The target was large ribosomal subunit protein uL18 from Spirochaetota.

Target sequence: MDKKKEKLFRRKSKIRSKISGSAEKPRLTVYKSQRYIYAQIINDQDGKTICSAYTGELVSADEKKNTKSFKNIDYAVKLGKLIADKALKNNIQNIVFDRNGKIYHGRIKSLAEAARQNGLKF

Starting minibinder: DDEDEEEELEDLFEIFKQNFRDHKRRGFSKETIIESFKKEHAGILAANPNSREFERELERFVEEQ

Folding the sequences together gives this model.
Amino acid sequence: MDKKKEKLFRRKSKIRSKISGSAEKPRLTVYKSQRYIYAQIINDQDGKTICSAYTGELVSADEKKNTKSFKNIDYAVKLGKLIADKALKNNIQNIVFDRNGKIYHGRIKSLAEAARQNGLKF
Amino acid sequence: DDEDEEEELEDLFEIFKQNFRDHKRRGFSKETIIESFKKEHAGILAANPNSREFERELERFVEEQ
Repeated sequence: MDKKKEKLFRRKSKIRSKISGSAEKPRLTVYKSQRYIYAQIINDQDGKTICSAYTGELVSADEKKNTKSFKNIDYAVKLGKLIADKALKNNIQNIVFDRNGKIYHGRIKSLAEAARQNGLKF
Repeated sequence: DDEDEEEELEDLFEIFKQNFRDHKRRGFSKETIIESFKKEHAGILAANPNSREFERELERFVEEQ
């Protein structure tokens, strides 16, 4: 367990070191957990997260109790729109998309396309 | 119920570790990384009863690095 987690971490770190965001073109990264999808827009030059969102923001407390997960394609689309809105409020239109080692497919693709449709350029 | 709230904090801890490692390599201060992270996730942290312990765990992780 511990060695597998450590090896995966080192591999992910190497990949991320090739993708870097700036203040002018920050990095949009996606993290998928068992229940949620998370998006962050990060200025790697300053070591700061500019804005973030996750699919839990799209639902009420009651819905959280009654549903197992919030990470299907519909939620990915809504999250893409939400993170794009937050980015635009921070005067960010240009980003570098970071797949976080995942394949550009399914939910990751749906999130990215929705963000692009909602005003982000990448 | 309580498991849902723990899962959100576990997710945030994994996200923090990735961000910290990326930015530590670039020489950014521990305080800047922690402050930015707490600010951006304030909503999840405010809604979770275990947030003080979580923040202590962030500090411990940073000190061990």

All structures and binding effects described here came from computation rather than measurement.

## Mutant 1: p.His23Tyr

The replacement p.His23Tyr, in the binder's first helix, was predicted to weaken binding. His23 had hydrogen-bonded to target Asp44 and rested against it and Gly47. With tyrosine, no reliable binding arrangement emerged, perhaps because the larger ring did not fit. The starting design remained the running best.

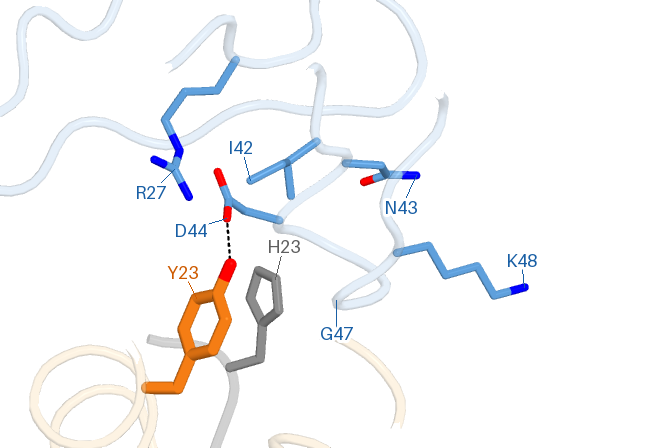
Close-up of p.His23Tyr near target Arg27, Ile42, Asp44 and Gly47, with the old side chain gray, the new one orange and target residues blue. Throughout, dashed lines are the polar contacts of just the one model drawn; the discussion ignores those that don't recur across predictions.

## Mutant 2: p.Ser36Asn

In the second helix, p.Ser36Asn was predicted to strengthen binding and became the running best. Serine had leaned on target Lys48 and hydrogen-bonded to the Thr49 backbone, whereas asparagine bonded to the Gly47 backbone. Its amide may have suited this stretch of main chain better, although binder Phe28 and Glu40 lost some contacts, so the net gain was not obvious from the structure.

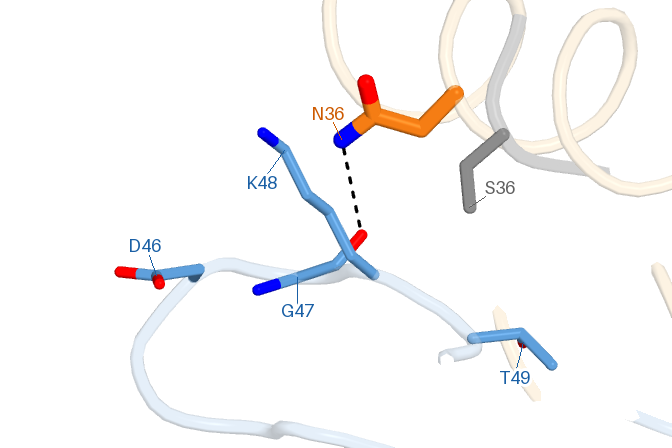
The p.Ser36Asn site beside target Asp46, Gly47, Lys48 and Thr49.

## Mutant 3: p.Glu40Lys

Binding was predicted to weaken greatly with p.Glu40Lys, one turn further along, and it was dropped. Glu40 had lain against target Lys48 and Thr49, hydrogen-bonding to the threonine's side chain and backbone. The lysine mutant could not be placed with confidence. Plausibly, lysine could not accept those hydrogen bonds and brought a positive charge too near target Lys48.

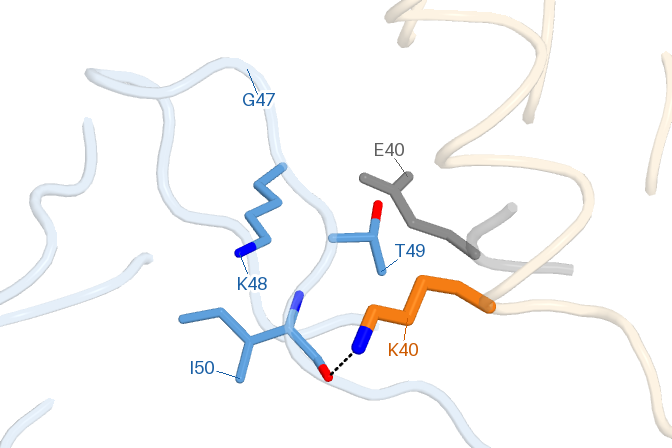
The p.Glu40Lys site with target Gly47, Lys48, Thr49 and Ile50.

## Mutant 4: p.Ile44Arg

Also in the second helix, p.Ile44Arg was predicted to strengthen binding. In the running best, Ile44 had no consistent contact with the target, while arginine lay against target Tyr54. A long side chain ending in a flat, charged group often pairs well with an aromatic ring, which could explain the gain. This replacement was carried forward alongside Asn36.

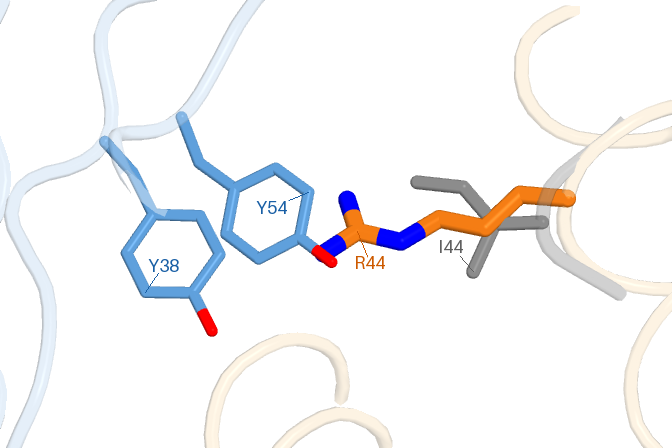
The p.Ile44Arg site next to target Tyr38 and Tyr54.

## Mutant 5: p.Asp11Asn

A large weakening of binding was predicted for p.Asp11Asn in the first helix. Asp11 had nestled against target Ser33 and Tyr38 and hydrogen-bonded to both, but the asparagine mutant gave no dependable complex. As the side chains are nearly the same size, the site probably needed the carboxylate's charge or its ability to accept bonds on both oxygens. Asp11 stayed.

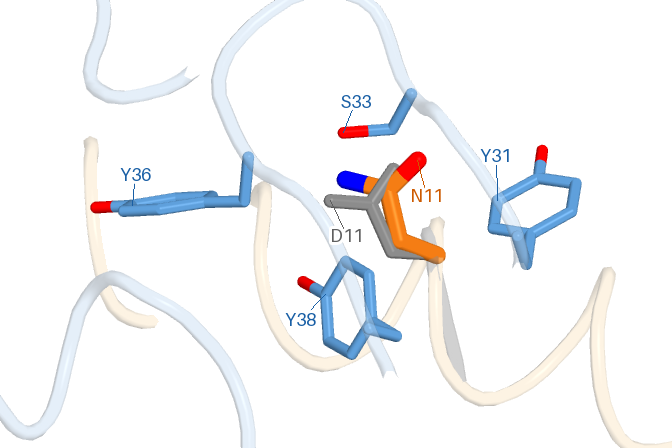
The p.Asp11Asn variant laid onto the earlier design's pose, with target Tyr31, Ser33, Tyr36 and Tyr38.

## Mutant 6: p.Thr32Arg

Predicted binding was about the same with p.Thr32Arg, which was not kept. Neither side chain at this second-helix position held a lasting contact with the target. Binder Arg44 lost its packing against target Tyr54 at no evident cost, a reason not to read too much into that contact alone.

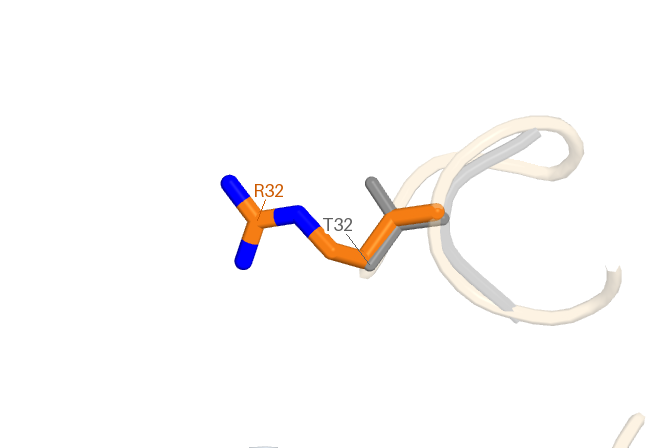
The p.Thr32Arg site, with no target residue near enough to draw.

## Mutant 7: p.Asn19Ile

With p.Asn19Ile in the first helix, binding was predicted to strengthen, and the mutant became the running best. A hydrogen bond from asparagine to target Gln40 gave way to isoleucine packing on target Tyr31, and the binder shifted position.

Binder Glu8 left target Tyr54 and took over the salt bridge to Arg35 from binder Asp4. Binder Asp11 gained hydrogen bonds to the backbone of target Gln34 and Arg35. The benefit may have come from the hydrophobic contact, the new seating, or both.

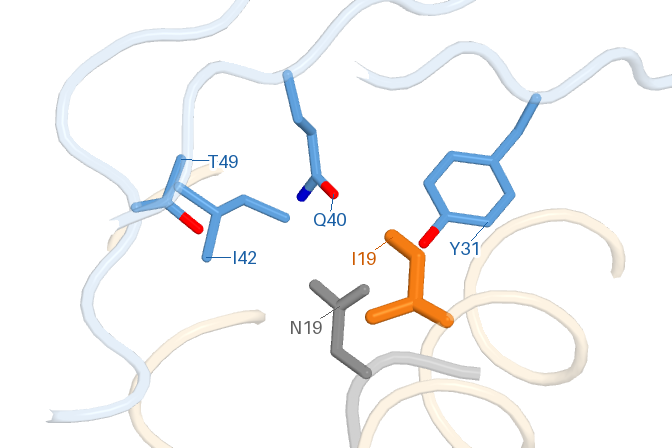
The p.Asn19Ile site among target Tyr31, Gln40, Ile42 and Thr49.

## Mutant 8: p.Glu40Gln

No real change in binding was predicted for p.Glu40Gln, so Glu40 stayed. Glutamate had touched target Thr49 and Ser52 and hydrogen-bonded to the serine. Glutamine kept that bond, added bonds to the backbone of both residues and packed on Thr49 and Cys51. Taken with the lysine result, this suggested that the site needed a hydrogen-bond acceptor more than a negative charge.

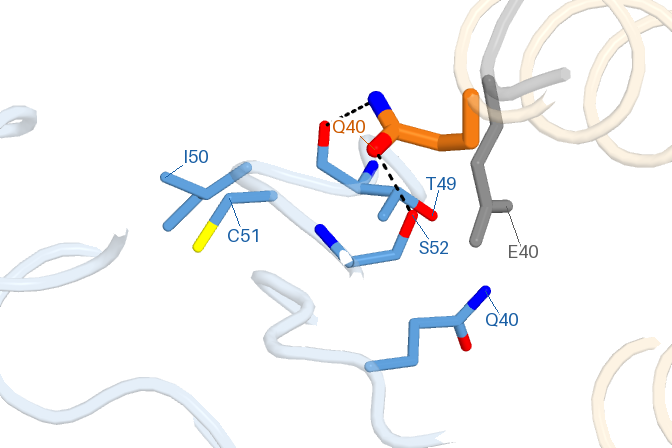
The p.Glu40Gln site facing target Gln40, Thr49, Cys51 and Ser52.

## Mutant 9: p.Asn36Arg

The replacement p.Asn36Arg was predicted to weaken binding and was discarded. Asn36 by now only grazed target Gly47 and Lys48, while arginine packed on Gly47 and hydrogen-bonded to the Asp46 backbone. These added contacts did not explain the loss. Possible causes were a positive charge near target Lys48, or binder Asp22 ending up close to the like-charged target Asp98.

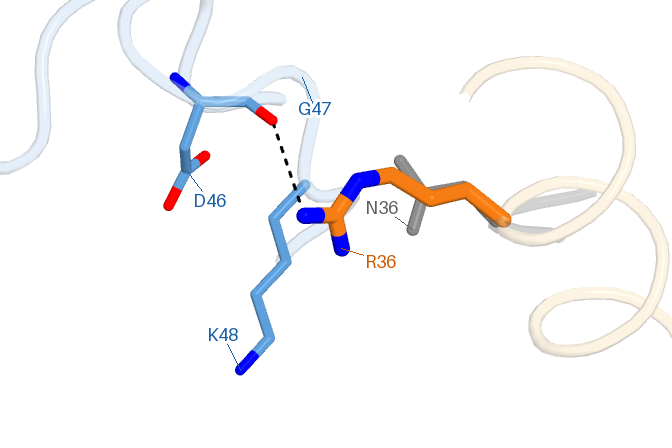
The p.Asn36Arg site alongside target Asp46, Gly47 and Lys48.

## Mutant 10: p.Lys24Tyr

In the first helix, p.Lys24Tyr left predicted binding essentially unchanged and was not adopted. Lysine had only brushed target Arg11, and tyrosine found no regular partner, consistent with a position outside the main interface.

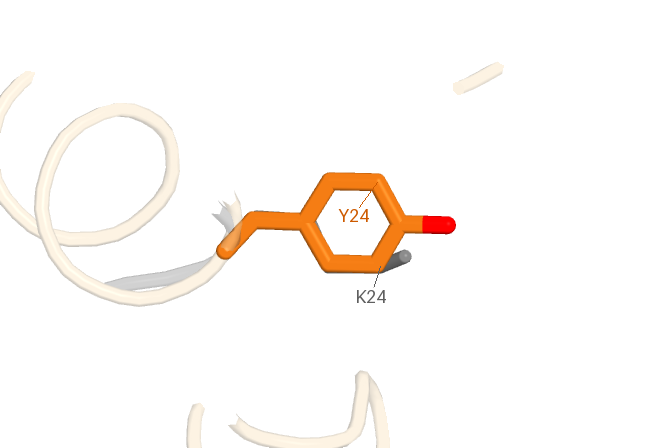
The p.Lys24Tyr site, where no target residue lies close enough to be shown.

## Mutant 11: p.Asp22Asn

Weaker binding was predicted for p.Asp22Asn, also in the first helix. Aspartate had formed a salt bridge with target Arg27 and a hydrogen bond with Tyr31, while asparagine bonded to target Asp44 instead. The binder shifted, undoing the links from its Glu8 and Asp11 to target Gln34 and Arg35 that had arrived with p.Asn19Ile. The salt bridge seemed to help hold that seating, and Asp22 was retained.

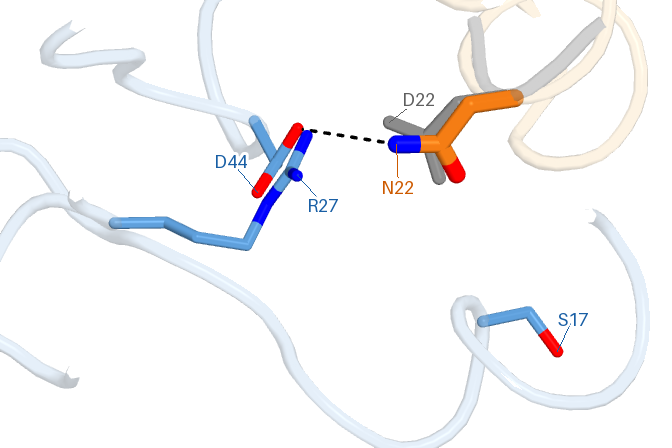
The p.Asp22Asn site with the old binder laid onto the new pose, showing target Ser17, Arg27 and Asp44.

## Mutant 12: p.Glu14Asp

Shortening a first-helix acid with p.Glu14Asp made little difference to predicted binding. Glutamate had rested on target Ser33 and hydrogen-bonded to the Gln34 backbone, whereas aspartate scarcely reached either. Those contacts apparently contributed little, and the running best was unchanged.

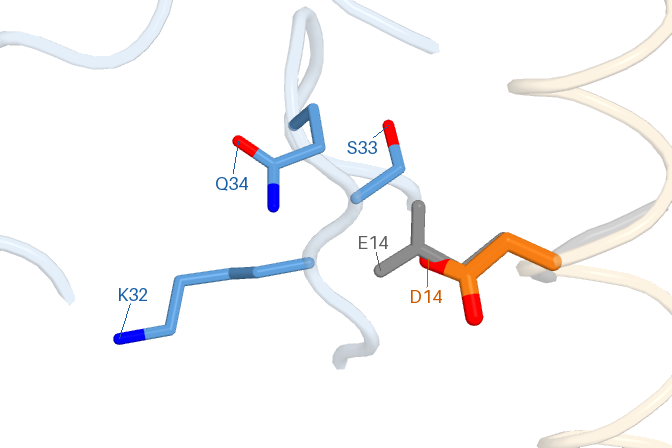
The p.Glu14Asp site by target Lys32, Ser33 and Gln34.

## Mutant 13: p.Arg26Tyr

Binding was predicted to hold level with p.Arg26Tyr, near the end of the first helix. Arginine had formed salt bridges with target Asp44 and Asp98 and a hydrogen bond to the target's Ile19 backbone, but sat near the like-charged Arg27. Tyrosine kept the backbone bond and packed on target Ile19, Ser20, Arg27 and Asp44. Broader packing and relief from repulsion may have offset the lost salt bridges. Arg26 stayed.

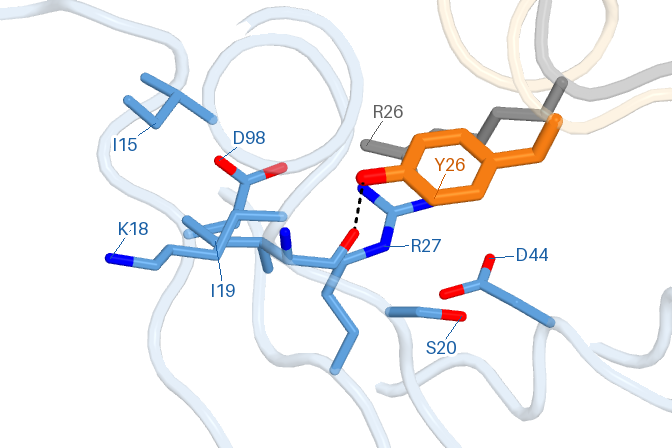
The p.Arg26Tyr site surrounded by target Ile19, Ser20, Arg27, Asp44 and Asp98.

## Mutant 14: p.Glu8Ile

Early in the first helix, p.Glu8Ile was predicted to neither strengthen nor weaken binding appreciably, and was not kept. Glutamate had made a salt bridge with target Arg35 and both bonded to and packed on Tyr36. Isoleucine lay against target Tyr36 and Tyr54 as the binder shifted. Binder Asp11 lost its bonds to the target backbone, but binder Asp4 picked up Arg35 and Tyr36, which, with the new hydrophobic packing, may have compensated.

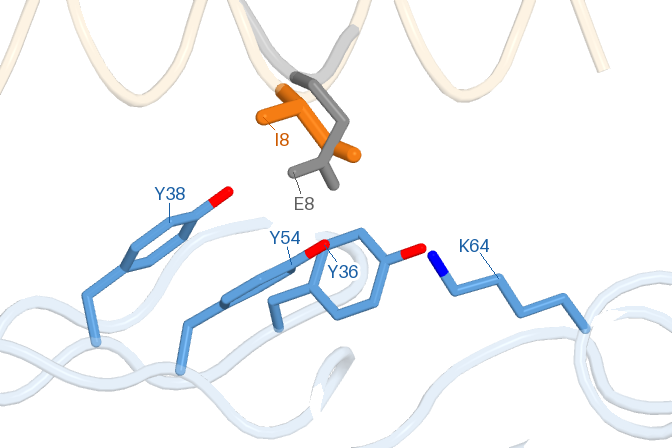
The p.Glu8Ile site with the old binder laid onto the new pose, showing target Tyr36, Tyr38, Tyr54 and Lys64.

## Mutant 15: p.Glu8Gln

At the same position, p.Glu8Gln was predicted to weaken binding, so Glu8 remained. Glutamine gave up the contacts with target Arg35 and Tyr36 and only skimmed Tyr54 and Lys64. Binder Asp11 also lost its bond to the target's Gln34 backbone. Unlike isoleucine, glutamine seemed to offer no useful packing in exchange for the charge.

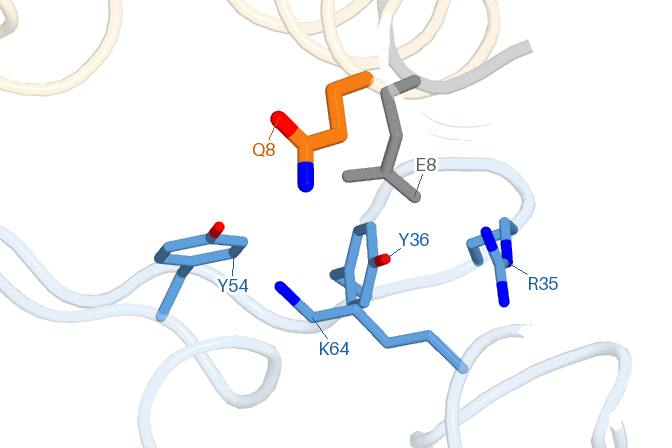
The p.Glu8Gln site near target Arg35, Tyr36, Tyr54 and Lys64.

## Mutant 16: p.His23Gln

The replacement p.His23Gln was predicted to strengthen binding and joined the running best. Histidine had packed on target Ile42, while glutamine only lightly touched Arg27, Ile42, Asp44 and Gly47, so its own contacts did not explain the gain.

Nearby, binder Arg26 settled against target Asp44, binder Phe28 traded Asp44 for Gln45, and binder Asn36 bonded to the target's Asp46 backbone. A slimmer, flexible side chain may have let these neighbors fit better, which would agree with the tyrosine result.

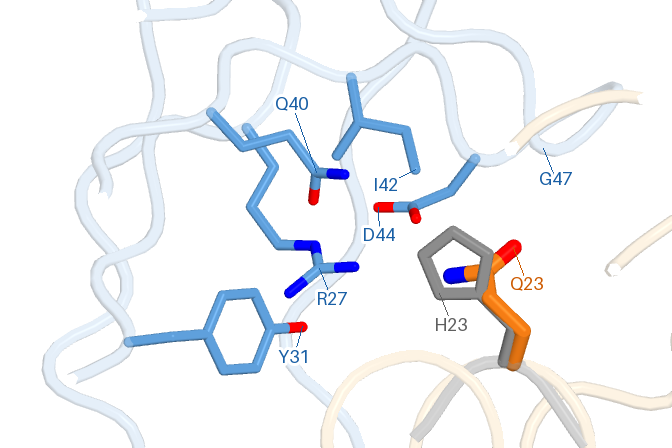
The p.His23Gln site amid target Arg27, Ile42, Asp44 and Gly47.

## Mutant 17: p.Arg52Gly

In the third helix, p.Arg52Gly had no notable predicted effect on binding and was left out. Neither residue engaged the target persistently. Glycine tends to destabilize helices, but no such cost was apparent here.

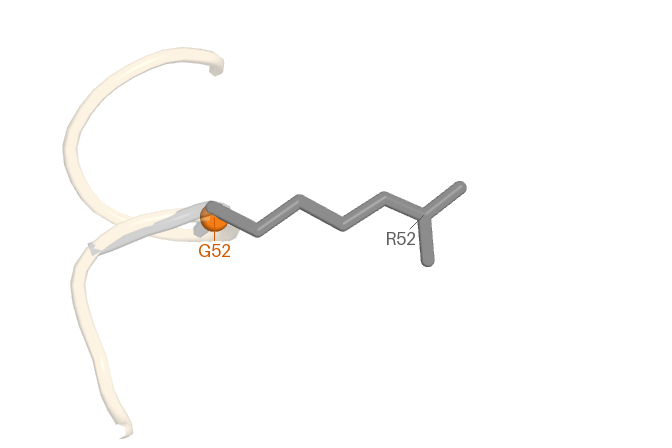
The p.Arg52Gly site, too far from the target for any of its residues to be drawn.

## Mutant 18: p.Asp4Leu

Predicted binding stayed much the same with p.Asp4Leu, near the start of the first helix. Aspartate had made only glancing contact with target Lys65, whereas leucine lay against Lys64 and Lys65. Packing on flexible lysines at the interface's edge probably offered little, and Asp4 was kept.

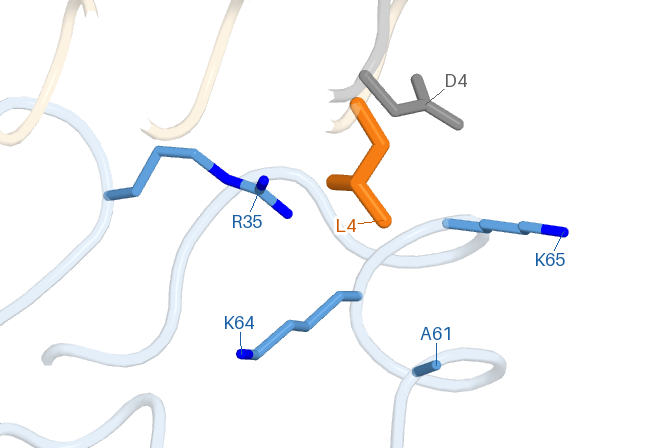
The p.Asp4Leu site near target Arg35, Ala61, Lys64 and Lys65.

## Mutant 19: p.Arg26Ser

Binding was predicted to weaken with p.Arg26Ser, which was not carried forward. Serine hydrogen-bonded to target Arg27 and Asp44, but lost arginine's salt bridges to Asp44 and Asp98, its packing on Lys18 and its bond to the target's Ile19 backbone. Binder Phe28 also came away from target Gln45 and Asp46. Since tyrosine had been tolerated, reach and bulk seemed to matter more than charge.

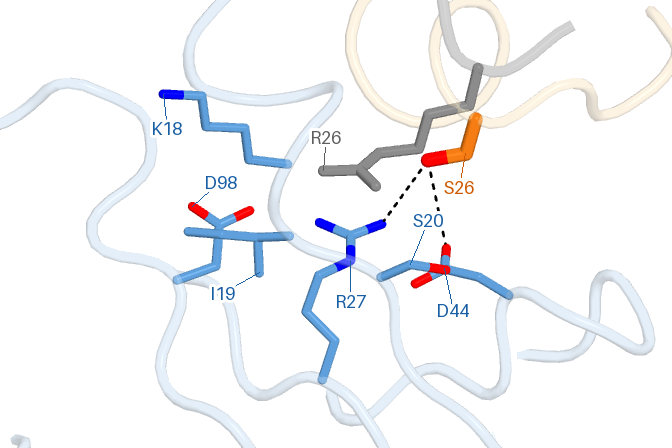
The p.Arg26Ser site with target Lys18, Ile19, Arg27, Asp44 and Asp98.

## The resulting design

The best design overall carried p.Asn19Ile + p.His23Gln + p.Ser36Asn + p.Ile44Arg. It had a confidently modelled interface and was predicted to bind much more strongly than the start.

Final sequence: DDEDEEEELEDLFEIFKQIFRDQKRRGFSKETIIENFKKEHAGRLAANPNSREFERELERFVEEQ

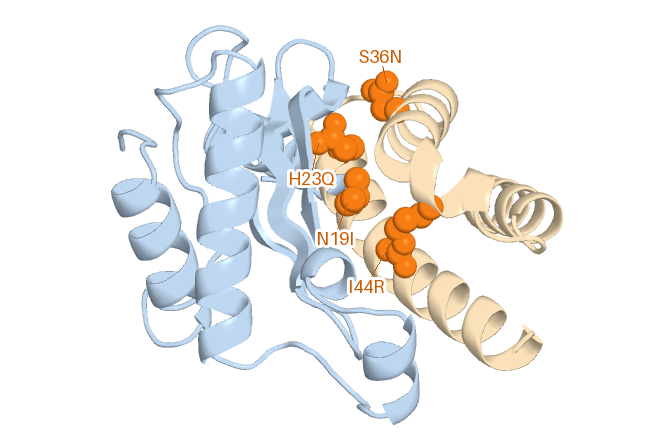
The whole final complex, with the target pale blue, the binder pale orange and side chains that differ from the start as orange spheres.

## What the target wanted

Along the binder's first helix, the predictions favored acids at position 11, facing target Ser33 to Tyr36, and at position 22, opposite target Arg27. Position 8 suited glutamate beside target Arg35 and Lys64, or isoleucine against the nearby tyrosines. Binder Leu12, Ile15 and Ile19 covered target Tyr31 and Tyr38 with hydrophobic side chains, though only position 19 was varied. Position 23 did best with a slim glutamine, and position 26 with arginine or tyrosine, both long enough to reach the target's Ile19 backbone.

Beyond that helix, binder Phe28, never varied, rested on the target's Gln45 to Gly47 turn. The predictions favored asparagine at binder position 36 against that same turn, glutamate or glutamine at 40 by target Thr49 and Ser52, and arginine at 44, which finally hydrogen-bonded to target Tyr38 and Tyr54. The replacements tried at binder positions 4, 14, 24, 32 and 52 mattered little.

The predictions argued against swapping the acids at binder positions 8, 11 and 22 for their amides, and against tyrosine at 23, serine at 26, or a positive charge at 36 or 40, near target Lys48.